Antibody Fv variants against an alphaproteobacterial response regulatory domain

A methionine on a target helix, surrounded by aromatic and aliphatic side chains from both antibody chains, marks this site on a response regulatory domain-containing protein from Alphaproteobacteria. Other hydrophobic residues lie beside it, with acidic ones around the rim. All structures and changes in binding described here are computed, and none has been checked by measurement.

Target sequence: MSELLSGRRILVVEDEMLILMMVEGILEDLGCRSVTSAATVKKAVSLIESEFFDAATLDMNLGGDDSSSVADALLKSGVPFIFCTGNDRPEMREGFRDHIVLNKPFRDADLTTALTQLLT

Starting Fv: VH: EVQLVQSGAEVKKPGSSVKVSCKASGGTVSIGGVSWVRQAPGQGLEWMGGILPISGKTNYAQKFQGRVTITADESTSTAYMELSSLRSEDTAVYYCARYRFVGYFIGVAISSWGQGTLVTVSS VL: NFMLTQPHSVSESPGKTVTISCTRSSGDSDIAVVYWYQQRPGSAPTTVIYRNKFLPSGVPDRFSGSIDSSSNSASLTISGLKTEDEADYYCQSIDLSKKTAVFGGGTKLTVL

Backbone model:
Amino acid sequence: MSELLSGRRILVVEDEMLILMMVEGILEDLGCRSVTSAATVKKAVSLIESEFFDAATLDMNLGGDDSSSVADALLKSGVPFIFCTGNDRPEMREGFRDHIVLNKPFRDADLTTALTQLLT
Amino acid sequence: EVQLVQSGAEVKKPGSSVKVSCKASGGTVSIGGVSWVRQAPGQGLEWMGGILPISGKTNYAQKFQGRVTITADESTSTAYMELSSLRSEDTAVYYCARYRFVGYFIGVAISSWGQGTLVTVSS
Amino acid sequence: NFMLTQPHSVSESPGKTVTISCTRSSGDSDIAVVYWYQQRPGSAPTTVIYRNKFLPSGVPDRFSGSIDSSSNSASLTISGLKTEDEADYYCQSIDLSKKTAVFGGGTKLTVL
Repeated sequence: MSELLSGRRILVVEDEMLILMMVEGILEDLGCRSVTSAATVKKAVSLIESEFFDAATLDMNLGGDDSSSVADALLKSGVPFIFCTGNDRPEMREGFRDHIVLNKPFRDADLTTALTQLLT
Repeated sequence: EVQLVQSGAEVKKPGSSVKVSCKASGGTVSIGGVSWVRQAPGQGLEWMGGILPISGKTNYAQKFQGRVTITADESTSTAYMELSSLRSEDTAVYYCARYRFVGYFIGVAISSWGQGTLVTVSS
Repeated sequence: NFMLTQPHSVSESPGKTVTISCTRSSGDSDIAVVYWYQQRPGSAPTTVIYRNKFLPSGVPDRFSGSIDSSSNSASLTISGLKTEDEADYYCQSIDLSKKTAVFGGGTKLTVL
């Protein structure tokens, strides 16, 4: 139940209030040590460069801004991450084709499954 | 400790619009995520929509889609809700509620509610 | 949207324990993230539980919240009931597929 993320520090990059509320609640129930949220590219990159995270979830579209620079920062810092998207066939840069993609709308079980796959 | 102060009561005619403000004061300068919730006389709480001001993203309940506009001004720590094409059924107390998103679960600052704004729609 | 069903009213004696349920109708997701609000007559609501089980500052620890996945429900439990606990109580959760928040219908708690 809460063993998957025990002791883990998770970054959530998402610009919609209700999705942030839901994801934070799910991650807390999974036993996360901490959840840090960022709603903009600038804030997300700043956090990735200044703090340690065990994993991240990354919305592919941040209010019209391309989230590729956040993905690049995560790769450079060695932080495993999943993409979240509302797009059935997101356009993916070659370096990201093998990343786990979680389609919106998603269930709590879908997020749990994706994070299990990411961290095992 | 964040307090939410809403604009005063309003009396409106059917077909008009109302704009209610919700200003955060105290503690932090950021208003955080804001929901708007209304309560008709003798009825329960009904969610209308919300905004995350730092991103500008909004979500609206289907019932109000097309009639409600929620905005925010980070520089004044104020959120706004505008409801158009008012009908007598829109008579209610309108509340704002604040949610703060913080990076740690321990000591997380929690949503507070405004005092409510009575909007009366009468012909 | 899914519905959140609460009992219309509950009552219990001072000093006793009451539990108010909040059941999510079946749909594409289980209940996951729940807030609880208290509204005394003539007043704005206040938050008594956030994110399933956490208490805001100033809320007595005789209030507690829980989630039960097997029954797809949340519960607000108030022990050591006091007359000041007499109020309406609302649960609220989130419908991710519709990107909306959903409130339960409310429960009137009477302390006899």

The prefixes H: and L: mark the binder's heavy and light chains, and target residues, such as that methionine, Met21, have no prefix. Numbering is sequential along each chain. Each step is compared with the template, the best design so far.

The first step combines H:Tyr104Phe and H:Phe105Leu. The tyrosine rests against Ser34, and the original phenylalanine grazes Arg33 and Ser34. The predicted effect on binding is strongly unfavorable. The variant cannot be placed reliably on the target, and the sparse original contacts do not explain so large a loss.

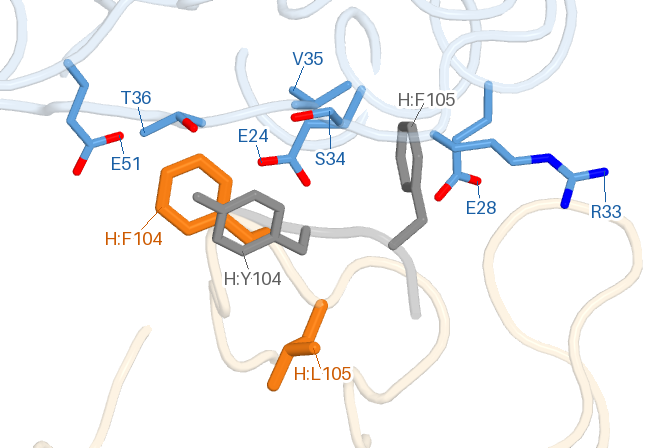
H:Tyr104Phe and H:Phe105Leu near Arg33 and Ser34, with old side chains gray, new ones orange and target residues blue. Only one of the repeated predictions is pictured each time, with dashes for its possible hydrogen bonds; the description keeps to bonds found in a majority of the models.

L:Ile94Thr changes a residue touching Leu18, Met21 and Met22, and L:Thr100Asp one that brushes Leu18. The pair greatly hurts predicted binding. No dependable complex emerges, plausibly because a hydroxyl and a charge suit this hydrophobic patch poorly.

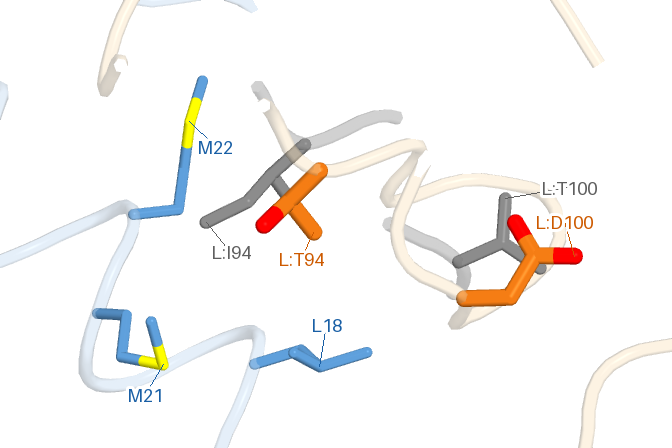
L:Ile94Thr and L:Thr100Asp with Leu18, Met21 and Met22.

L:Leu96Met replaces a leucine lying against Ile19 and Met22, while L:Ala101Thr enlarges a residue in faint contact with Leu18. The result is a far worse predicted binder. Its placement is uncertain; the flexible methionine may fit less snugly, or the threonine may crowd the loop.

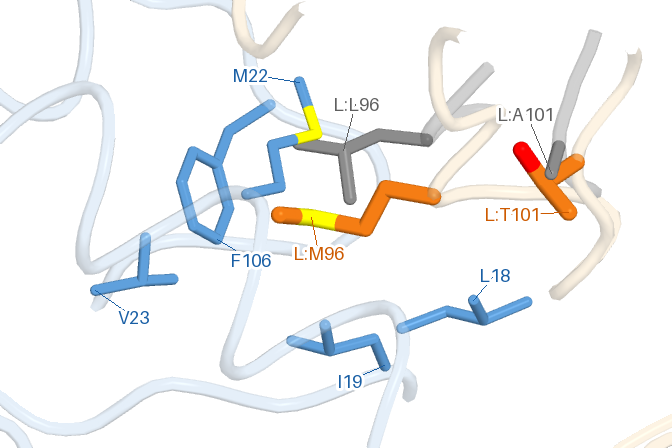
L:Leu96Met and L:Ala101Thr with Leu18, Ile19 and Met22.

H:Ser55Arg removes a serine that hydrogen-bonds to the Asp15 backbone, and L:Thr100Ile alters the marginal Leu18 contact. The computed call is strongly unfavorable. No trustworthy pose results. Despite the acidic surroundings, arginine may be too long to stand in for serine, although its effect is not isolated.

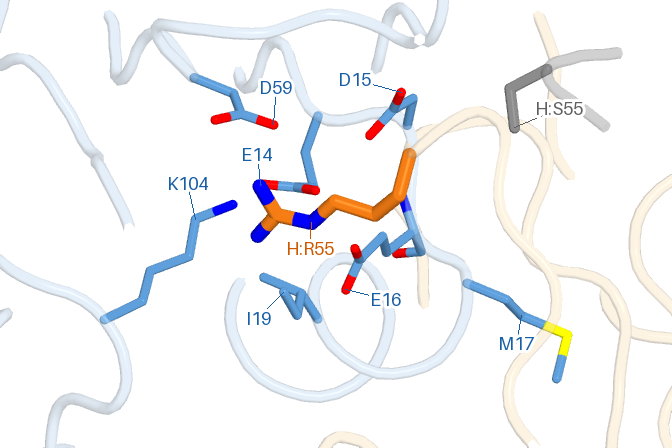
H:Ser55Arg, overlaid on the template's pose, with Glu14, Asp15 and Glu16.

The next step pairs H:Gly103Tyr, at a glycine skimming Val35 and Thr36, with L:Val33Leu, at a valine seated against Met22 and Gly25. Modelled binding suffers greatly. The new contacts cannot be assigned, but both mutations add bulk where room may be short.

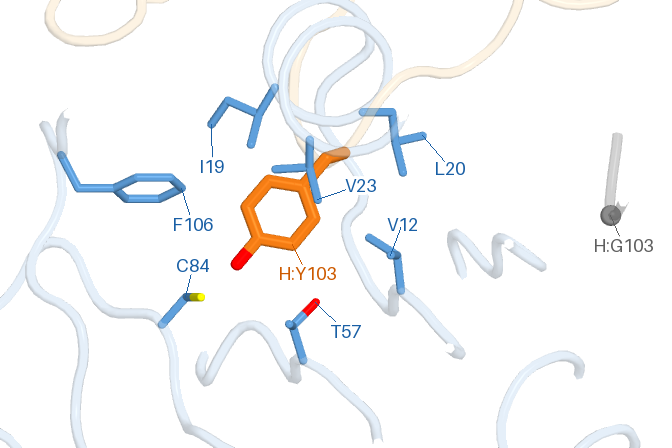
H:Gly103Tyr, overlaid on the template's pose, with Ile19, Leu20, Val23 and Phe106.

H:Ile106Ala shortens a residue with no lasting target contact, and L:Ser97Phe replaces a serine that just reaches Pro105. Together they give a better predicted binder. The new ring lies against Pro105, the alanine still has no steady partner, and H:Val102 gains a backbone-to-backbone hydrogen bond with Ser37, while L:Arg51 loses its salt bridge to Glu28. Aromatic packing against proline is a likely benefit, though the alanine may help by letting its loop settle. Both mutations enter the template.

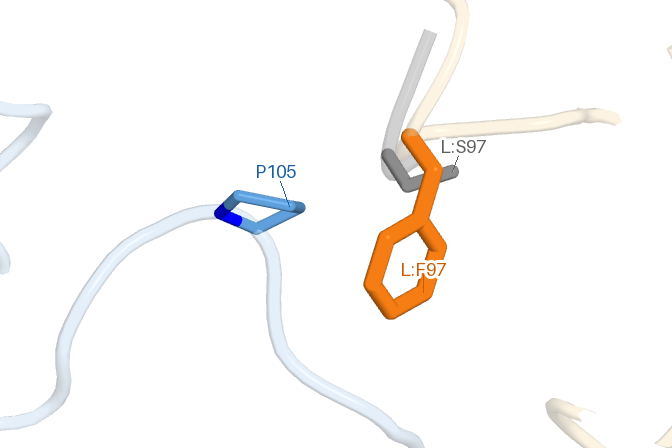
L:Ser97Phe with Pro105.

H:Ile54Leu and L:Thr100Ser change residues in glancing contact, the first with Ala39 and Thr40 and the second with Leu18. The prediction is unfavorable. Those light contacts persist and the L:Arg51 bridge to Glu28 returns, but the H:Val102 bond to Ser37 disappears. This reverses the previous exchange and suggests that the backbone bond is the more valuable of the two.

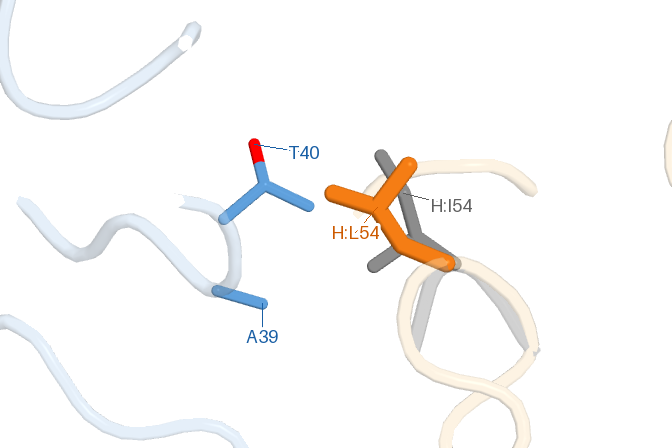
H:Ile54Leu with Ala39 and Thr40.

H:Leu52Ile alters a leucine against Asp15 and Met17, and L:Leu96Val one that now touches Leu18, Ile19 and Met22. These mutations severely hurt computed binding. The variant finds no reliable pose. Both replacements branch close to the backbone, so shape and reach may matter beyond hydrophobicity alone.

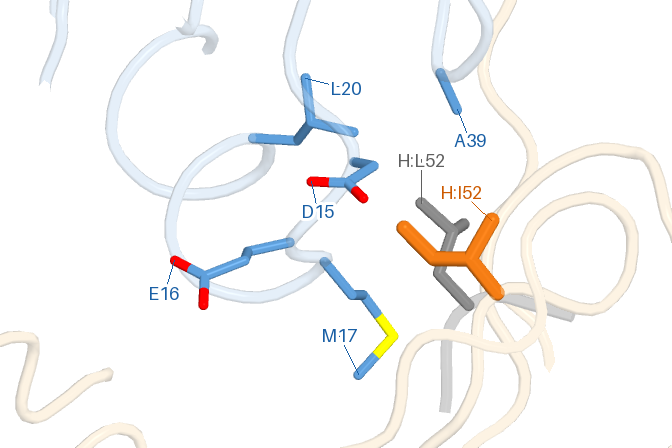
H:Leu52Ile with Asp15, Glu16 and Met17.

H:Phe101Leu removes a ring spanning Met17, Leu20 and Met21, while L:Val33Ala trims the contact with Met22 and Gly25. A far worse binder is predicted. The leucine retains only Leu20 and the alanine only Met22. A new contact between L:Ala32 and Met22 apparently cannot make up for the thinner coverage of the helix.

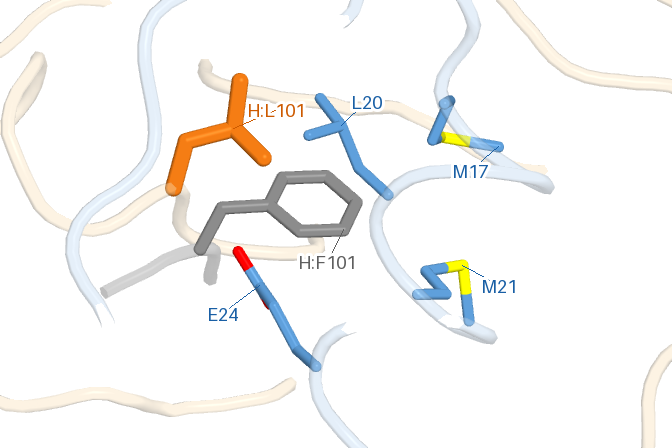
H:Phe101Leu with Met17, Leu20 and Met21.

L:Ala32Ser changes an alanine against Ile26 and Asp108, and L:Phe54Asn a phenylalanine against Glu28. The computed effect on binding is favorable. The serine hydrogen-bonds to Asp108 and the asparagine to Glu28. Nearby, L:Arg51 trades simple packing with Glu28 for a salt bridge, and L:Asn52 gains a hydrogen bond to Asp29. Small hydrogen-bond donors probably suit these carboxylates better than nonpolar groups do. The template takes both mutations.

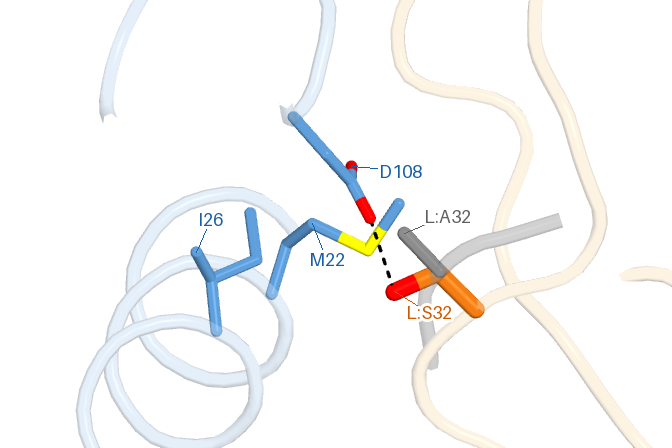
L:Ala32Ser with Met22, Ile26 and Asp108.

H:Leu52Arg replaces the leucine at Asp15 and Met17, and H:Asn59Phe an asparagine resting on Leu18. Predicted binding is badly hurt. The complex is too uncertain to show new contacts, but either larger side chain could crowd this end of the helix.

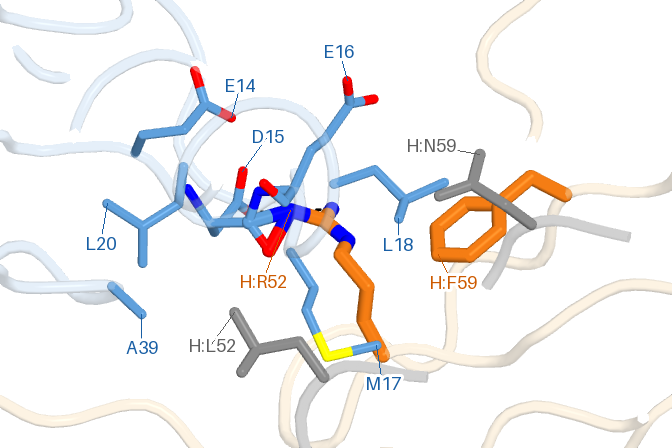
H:Leu52Arg and H:Asn59Phe with Asp15, Met17 and Leu18.

H:Val34Ile, at a residue grazing Met17, accompanies L:Val33Ala at Met22 and Gly25. The outcome is a worse modelled binder. The isoleucine remains marginal, whereas the alanine again loses Gly25. Because glycine has no side chain, the binder may need valine's reach to meet the helix there.

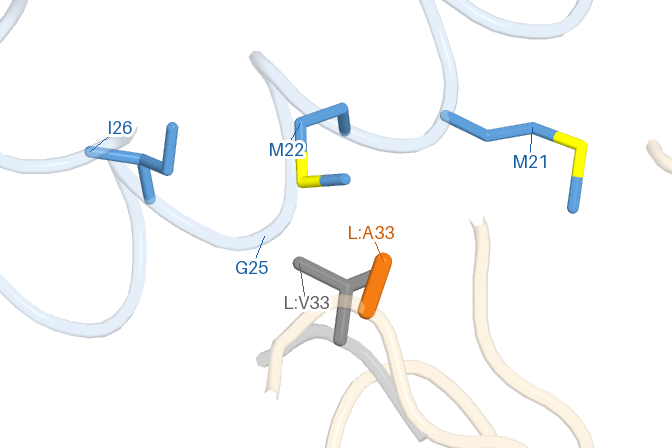
L:Val33Ala with Met22 and Gly25.

H:Gly50Val adds a side chain where glycine scarcely meets Met17, and L:Phe97Gln replaces the ring now against Pro105 and Arg107. The predicted call is unfavorable. The valine contacts Met17 and Leu18, and Glu16 gains a hydrogen bond from H:Asn59 and a salt bridge from L:Lys99. However, the glutamine keeps only Pro105, and H:Phe101 loses Met21. The lost packing seems to outweigh the additions.

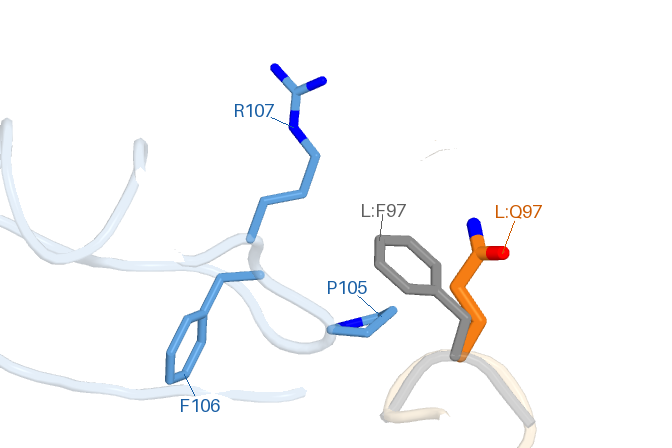
L:Phe97Gln with Pro105, Phe106 and Arg107.

H:Tyr99Asn replaces a tyrosine that touches Met21 and hydrogen-bonds to Glu24, while L:Ile94Val shortens a residue against Leu18 and Met21. The pair greatly weakens expected binding. The asparagine keeps Met21 but not Glu24, the valine keeps only Leu18, and L:Ser32 loses its bond to Asp108. Both replacements are probably too short to span their original partners.

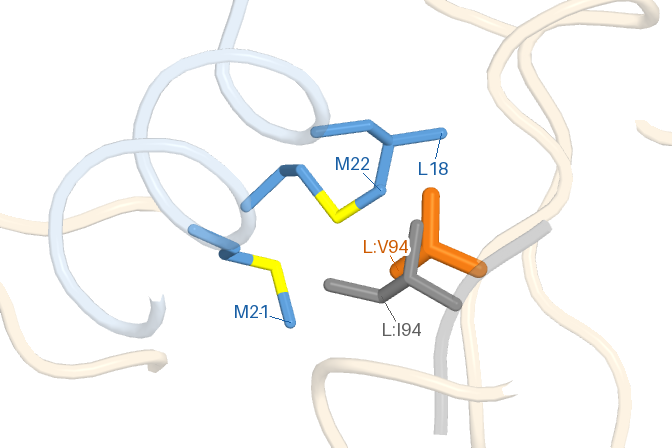
L:Ile94Val with Leu18, Met21 and Met22.

H:Leu52Val shortens the residue at Asp15 and Met17, and L:Val33Leu lengthens the one at Met22 and Gly25. The prediction is a much worse binder. No credible pose is obtained, as in the other variants that change H:Leu52 or enlarge L:Val33, which suggests a close steric fit at one or both positions.

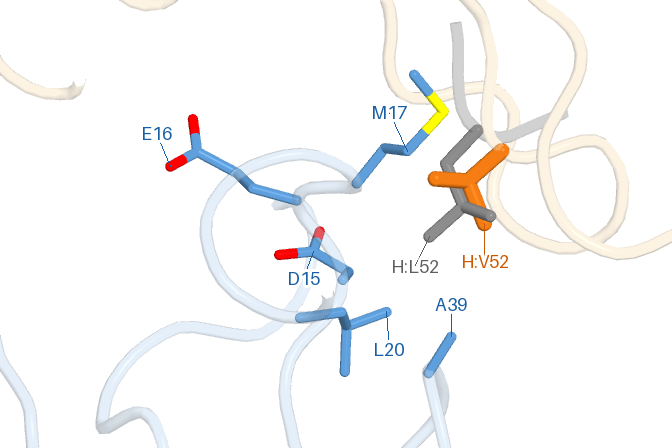
H:Leu52Val with Asp15, Glu16 and Met17.

The best design overall carries H:Ile106Ala, L:Ala32Ser, L:Phe54Asn and L:Ser97Phe. It is predicted to bind far better than the starting Fv, and its interface is modelled with confidence.

Final Fv: VH: EVQLVQSGAEVKKPGSSVKVSCKASGGTVSIGGVSWVRQAPGQGLEWMGGILPISGKTNYAQKFQGRVTITADESTSTAYMELSSLRSEDTAVYYCARYRFVGYFAGVAISSWGQGTLVTVSS VL: NFMLTQPHSVSESPGKTVTISCTRSSGDSDISVVYWYQQRPGSAPTTVIYRNKNLPSGVPDRFSGSIDSSSNSASLTISGLKTEDEADYYCQSIDLFKKTAVFGGGTKLTVL

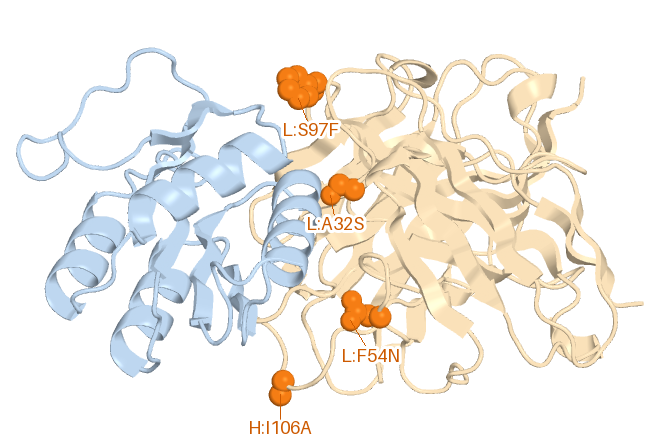
The whole final complex, with the target pale blue, the binder pale orange and side chains that differ from the start as orange spheres.

The predictions favor close hydrophobic coverage of the helix from Met17 to Gly25: aromatic rings at H:Tyr99 and H:Phe101, and aliphatic side chains of the existing size and branching at H:Leu52, L:Val33, L:Ile94 and L:Leu96. At the acidic rim they favor small hydrogen-bond donors, with H:Ser55 at the Asp15 backbone, L:Ser32 at Asp108 and L:Asn54 at Glu28, alongside the L:Arg51 salt bridges to Glu24 and Glu28. The preferred interface also extends outward through the L:Phe97 ring on Pro105 and Arg107 and the backbone pairing of H:Val102 with Ser37. Since the mutations come in pairs, each position's share remains an inference. On that basis, the changes to avoid are shortening, enlarging or rebranching the core side chains, making them polar or charged, and giving up packing on Met21 for extra contacts at the edge.